# Sequence changes in a minibinder against a Rhodohalobacter peptidase M15A domain protein

The target was the peptidase M15A C-terminal domain-containing protein from Rhodohalobacter.

Target sequence: MNLAKYGAPSFDIRELVPPELYKKRGNASVWHINPVMLKLLQFTKEFLSCHYGEEVSIIINDWLWGGDFTESGFRFPDTKLGSELSFHKGGLCSAADVKCRLKASNKWIPADDVRSFIFDHEKEFMAAGLTTLEAKEYTPTWVHMDCRFTGLGHILIVRPRTVGETET

Starting binder sequence: MEDVEDMTDEEFVALIRFLKKEGGMSDEEMERYIREFRIYKSNPSLKSQLRHFVKVLIQIKKDIESQ

Every structure and binding outcome described here was predicted by computation rather than measured.

## 1. F53M and V56W

The first variant changed two residues in helix 3 of the starting binder: F53, which packed against target N34, P35, V36 and L92, and V56, which touched target Y6 and P35. Predicted binding was much weaker, and no reliable bound arrangement emerged. Tryptophan may have been too bulky for the space around target P35, but the two changes could not be separated.

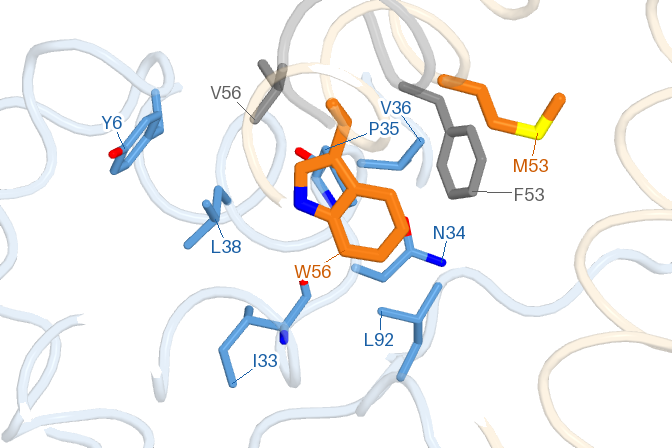
F53M and V56W are overlaid on the earlier pose near target Y6, N34, P35 and V36, with old side chains gray, new ones orange and target residues blue. The close-ups each come from a single predicted structure, whose polar contacts are dashed; some don't hold up in repeat predictions, and the text doesn't count them.

## 2. H52F

Binder H52, in helix 3, lay against target P35 and K39 and hydrogen-bonded to the P35 backbone. With H52F, predicted binding was essentially unchanged, and the starting sequence remained the working design. Phenylalanine kept the packing without the hydrogen bond, suggesting that a flat ring sufficed here.

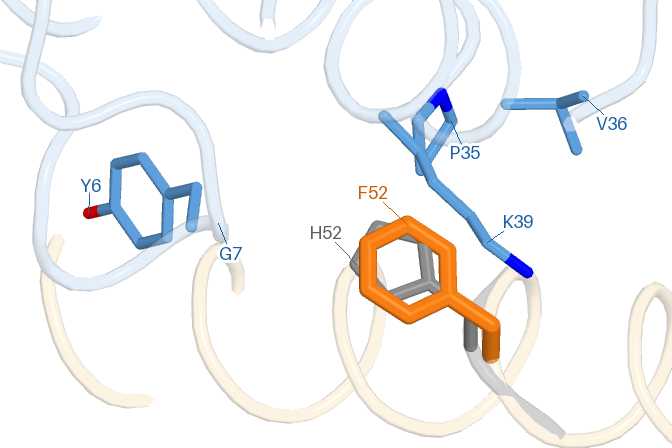
H52F is shown with target Y6, G7, P35 and K39.

## 3. F18I

F18I replaced a helix 1 ring that rested on target W31. The modelled interaction became much weaker. I18 made no consistent contact, and although binder Q49, H52 and Q59 gained contacts, binder L57 left target W31 and P35. The shorter side chain probably could not reach the tryptophan.

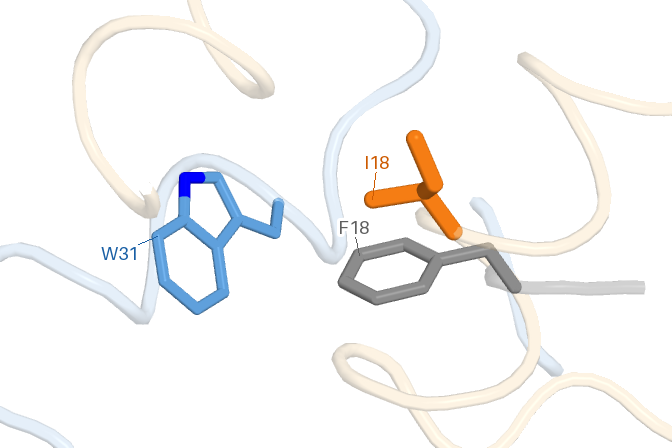
F18I is shown beside target W31.

## 4. H52E and Q59S

In helix 3, H52E removed the ring on target P35 and K39, and Q59S shortened a residue touching target Y6. This variant scored far below the working design. The pose shifted, E52 formed a salt bridge with target K39, and S59 only grazed target K5. The charge pair apparently could not compensate for the lost packing, though neither change was tested alone.

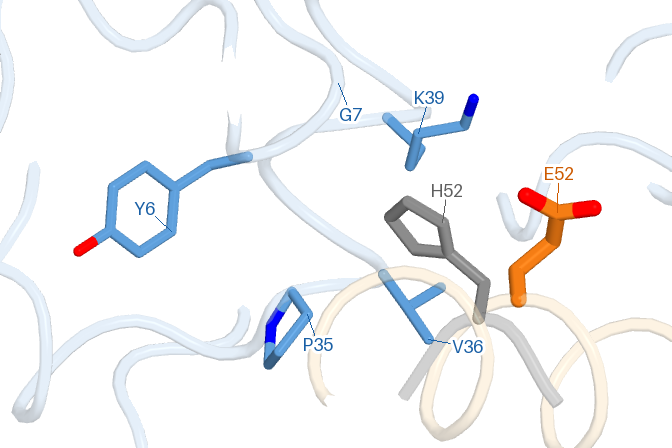
H52E is shown near target P35 and K39.

## 5. V56R

V56R altered the helix 3 valine that sat against target Y6 and P35. It was predicted to impair binding severely, and the complex could not be modelled with confidence. A long, charged side chain was probably a poor match for this close, nonpolar contact.

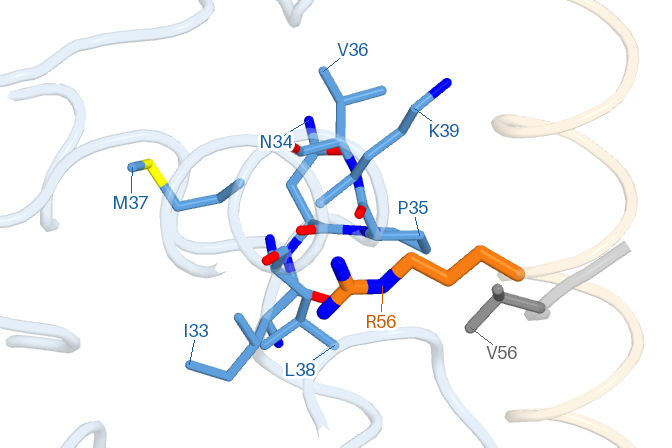
V56R is overlaid on the earlier pose near target N34, P35, L38 and K39.

## 6. Y33M and H52F

Y33M changed a helix 2 residue that touched target L92, while H52F again replaced the histidine on target P35 and K39. Predicted binding was far weaker. In a shifted pose, M33 touched target W31 and L92, F52 added target G7, and binder F18 lost target W31. Since H52F alone had been neutral, the loss of the tyrosine was the likelier cause.

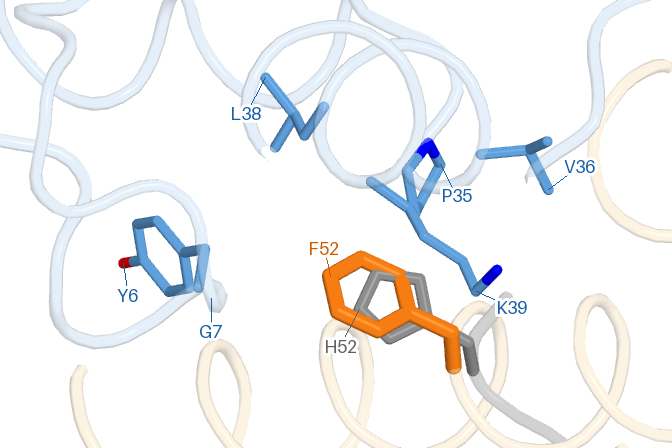
H52F is shown among target G7, P35 and K39.

## 7. L46V

Binder L46, in the loop before helix 3, only brushed target F149. The L46V variant scored below the working design. Valine had no persistent target contact, so even this marginal touch may have mattered, or the β-branched residue may have suited the loop less well.

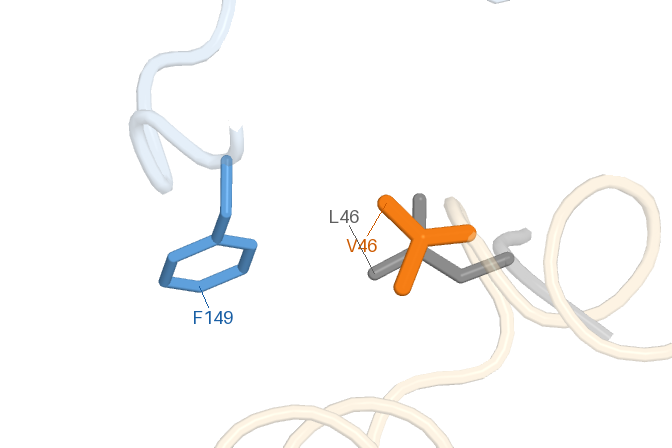
L46V is shown beside target F149.

## 8. L19A and D63N

L19A trimmed a helix 1 residue that packed against target W31 and L92. D63N neutralized a helix 3 residue that formed a salt bridge with target K5 and a hydrogen bond with target Y6. The modelled interaction weakened sharply. A19 and N63 made only glancing contact with target W31 and K5, respectively, and binder E29 lost target G90 and G91. Reduced packing, the missing charge or both could have been responsible.

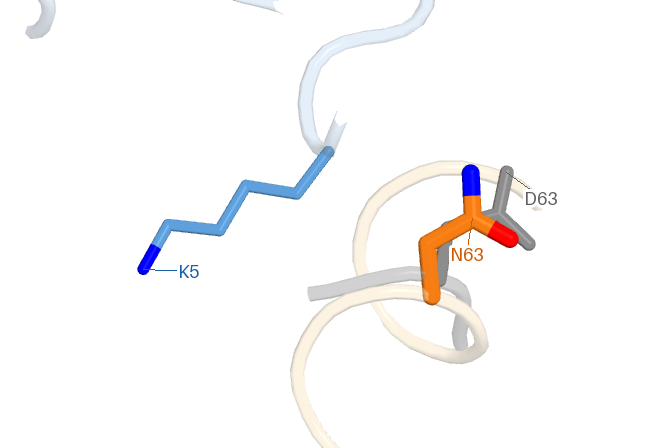
D63N is shown near target K5, with the old binder overlaid on the new pose.

## 9. E36L

Binder E36, in helix 2, lay against target F149. E36L was predicted to impair binding greatly, leaving no dependable pose. Leucine would seem a reasonable partner for phenylalanine, and the contacts did not explain the result.

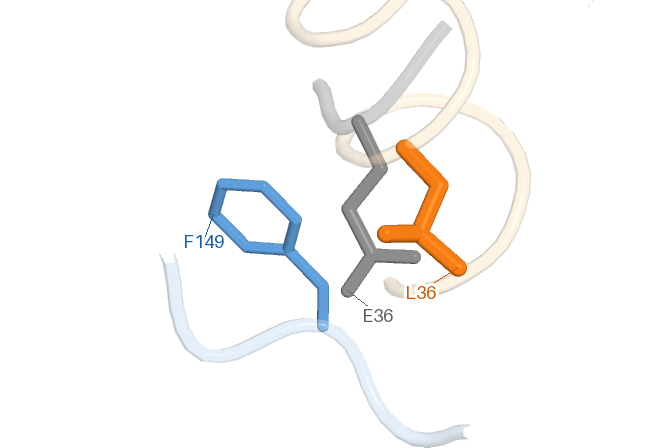
E36L is overlaid on the earlier pose beside target F149.

## 10. I60L

I60L exchanged isomers at a helix 3 position touching target Y6, V30 and W31. The variant scored far below the working design. L60 kept the same partners, but binder F18 and K61 lost target W31, and binder I64 lost target A28. The different branching may have disturbed how neighbouring residues settled around the tryptophan.

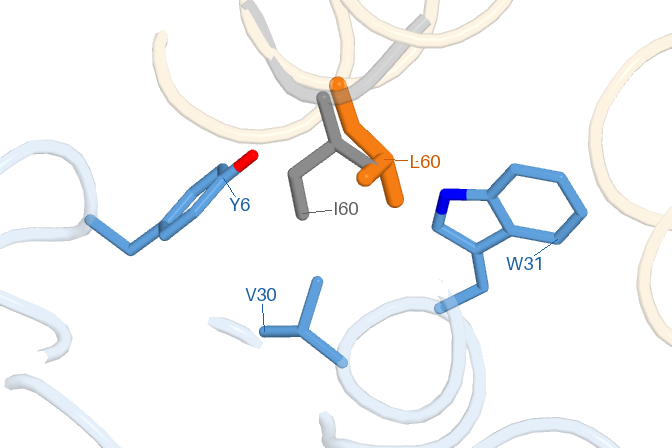
I60L is shown with target Y6, V30 and W31.

## 11. E29L

Binder E29, in helix 2, touched target G90 and hydrogen-bonded to the backbone of target G91 and L92. With E29L the modelled interaction got stronger, and this variant became the working design.

L29 packed against target W31, G91 and L92, and the pose shifted. Binder Y33 gained a hydrogen bond to the target W31 backbone, while binder Y40 hydrogen-bonded to target N34 and touched V36. In helix 1, F18 and L19 left target W31, and E22 lost its backbone hydrogen bond to target R25. Leucine probably suited this hydrophobic patch better than a carboxylate, which is costly to strip of water.

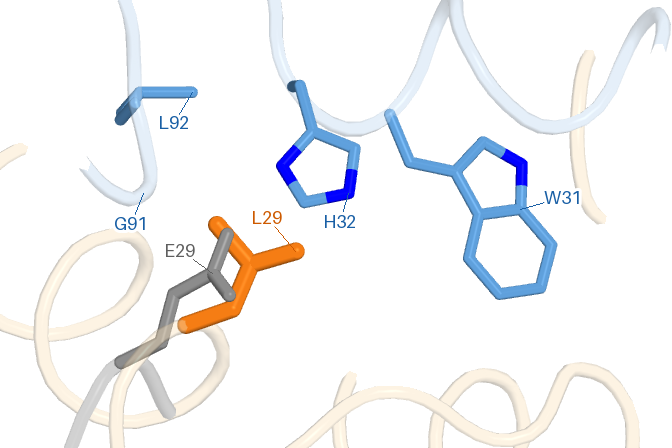
E29L is shown with target W31, H32, G91 and L92, with the old binder overlaid on the new pose.

## 12. E36L

E36L was next made in the design carrying L29, where binder E36 only skimmed target N34 and L92. Predicted binding stayed about the same, and the change was not kept. L36 was equally peripheral, and binder L29 lost target G91. The contrast with variant 9 suggested that tolerance at this position depended on the pose.

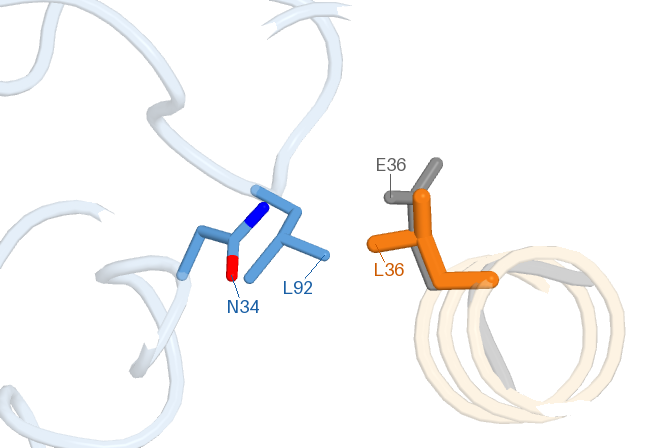
E36L is shown near target N34 and L92.

## 13. F53A

F53A removed a helix 3 ring that now packed only against target P35. Predicted binding was weaker. A53 still touched the proline, and binder Y33 joined it there, while binder L29 lost target G91. A methyl group probably left too much space unfilled.

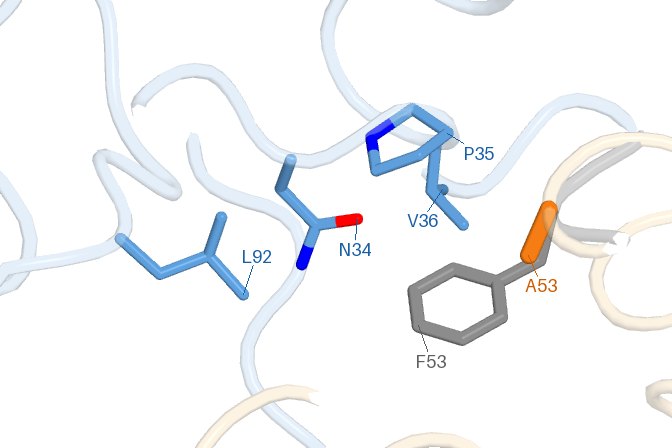
F53A is shown with target N34, P35, V36 and L92.

## 14. Q49T and D63A

Binder Q49, in helix 3, touched target V36 and G129 and hydrogen-bonded to the backbone of target M126 and A127. Binder D63 paired with target K5 and Y6. Together, Q49T and D63A scored below the working design. T49 retained only target V36, and A63 scarcely reached target Y6. Polar contacts thus disappeared at both ends of the helix, and either loss could have accounted for the decline.

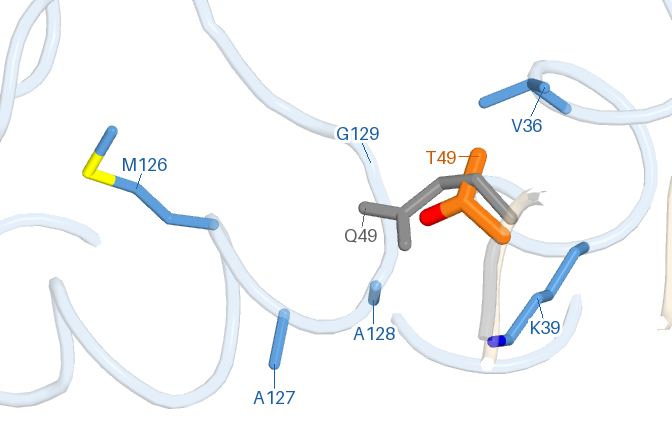
Q49T is shown near target V36, M126, A127 and G129.

## 15. F53V

F53V placed valine at the helix 3 position resting on target P35. The modelled interaction was about as strong as before, and F53 was retained. V53 and binder Y33 both touched the proline, although binder Y40 lost its hydrogen bond to target N34. Compared with alanine, valine apparently supplied enough nonpolar bulk, so an aromatic ring seemed unnecessary in this pose.

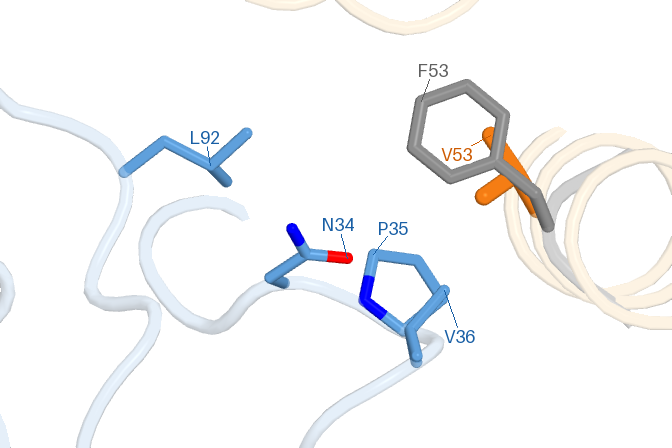
F53V is shown with target N34, P35, V36 and L92.

## 16. R32S and H52F

R32S shortened a helix 2 residue lying against target G91 and L92. H52F replaced the histidine that packed against target P35 and K39 and now hydrogen-bonded to the backbone of target Y6 and P35. The pair was predicted to improve binding, and both changes entered the working design.

S32 kept contact with target L92, and F52 covered target G7, P35 and K39. Serine may have relieved crowding near L92, and phenylalanine may have fitted the new pose better. H52F had been neutral only in the earlier background, so neither change could be credited individually.

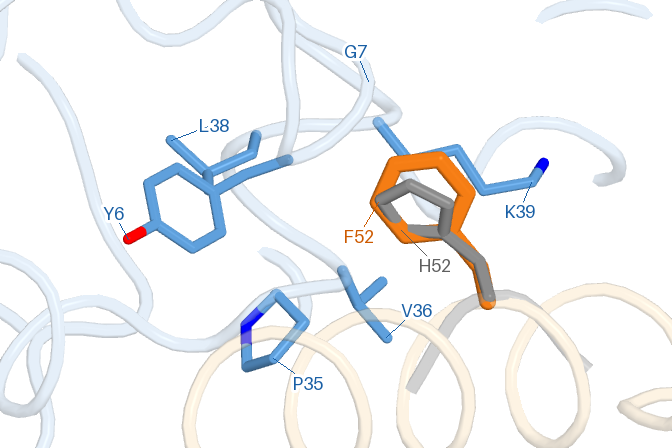
H52F is shown among target Y6, G7, P35 and K39.

## 17. V56I and D63Q

In helix 3, V56I enlarged the residue on target Y6 and P35, and D63Q replaced the charged partner of target K5 and Y6. Predicted binding was weaker. The binder adopted a different pose in which neither new residue held a lasting contact. Extra bulk at 56 or the absent salt bridge could each have destabilized the earlier arrangement.

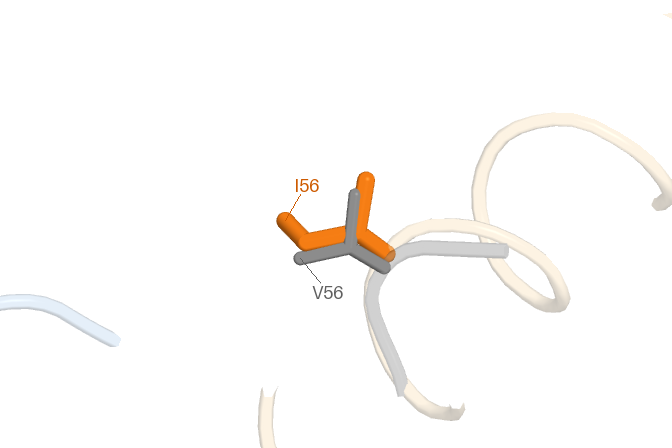
V56I is shown with the old binder overlaid on the new pose and no target residue close enough to draw.

## 18. F52M

F52M substituted a flexible chain for the helix 3 ring on target G7, P35 and K39. This variant scored far below the working design. M52 touched only target K39, and binder E36 lost a hydrogen bond to target N34. Methionine probably could not reproduce the broad face that histidine and phenylalanine presented to the proline.

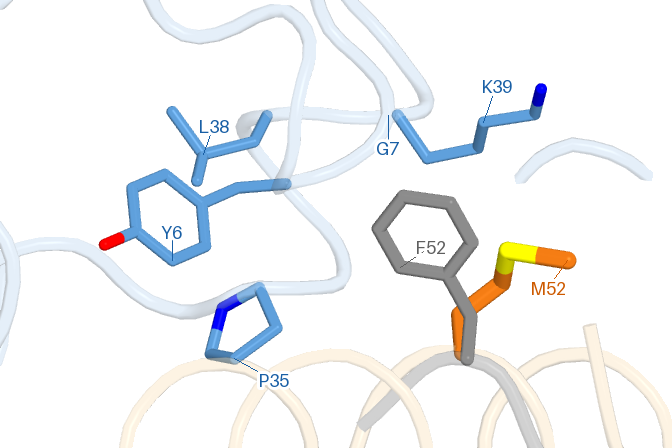
F52M is shown near target G7, P35 and K39.

## Final design and target preferences

The best design was variant 16, carrying E29L, R32S and H52F. It scored far above the starting binder, and its interface was predicted with confidence.

Final binder sequence: MEDVEDMTDEEFVALIRFLKKEGGMSDELMESYIREFRIYKSNPSLKSQLRFFVKVLIQIKKDIESQ

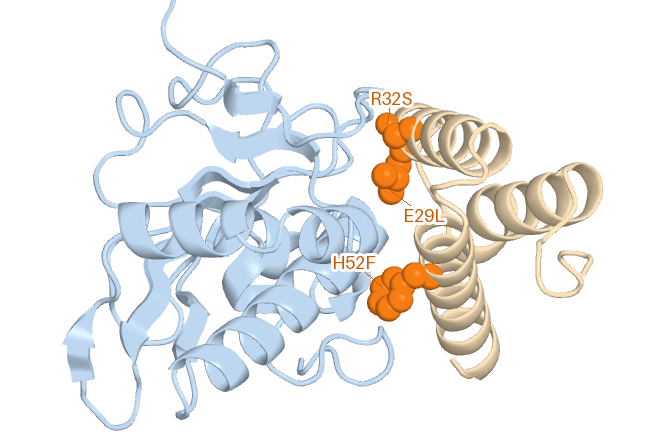
The whole final complex is shown with the target pale blue, the binder pale orange and the side chains that differ from the start as orange spheres.

The predictions favored nonpolar coverage of target W31 and L92, with leucine rather than glutamate at binder position 29. Binder M25, I60 and I64 also covered W31, and S32 sat against L92. Binder Y33 and Y40 combined packing with hydrogen bonds to target W31 and N34, while binder I39, N43 and L46 met target F149.

Around target P35, the predictions favored a flat ring at binder position 52, a nonpolar residue larger than alanine at 53, and a compact valine at 56. They also supported keeping binder Q49 against the target M126 and A127 backbone and binder D63 against target K5 and Y6, although both were changed only in combinations.

The changes to avoid, according to the models, were methionine at 52, alanine at 53 and arginine at 56, and probably other enlargements at 56 or loss of the charge at 63. In the starting pose, F18I, E36L, L46V and I60L were also unfavorable, as was probably Y33M. Such preferences could shift with the pose, as E36L did, and even a swap between isomers could greatly weaken predicted binding.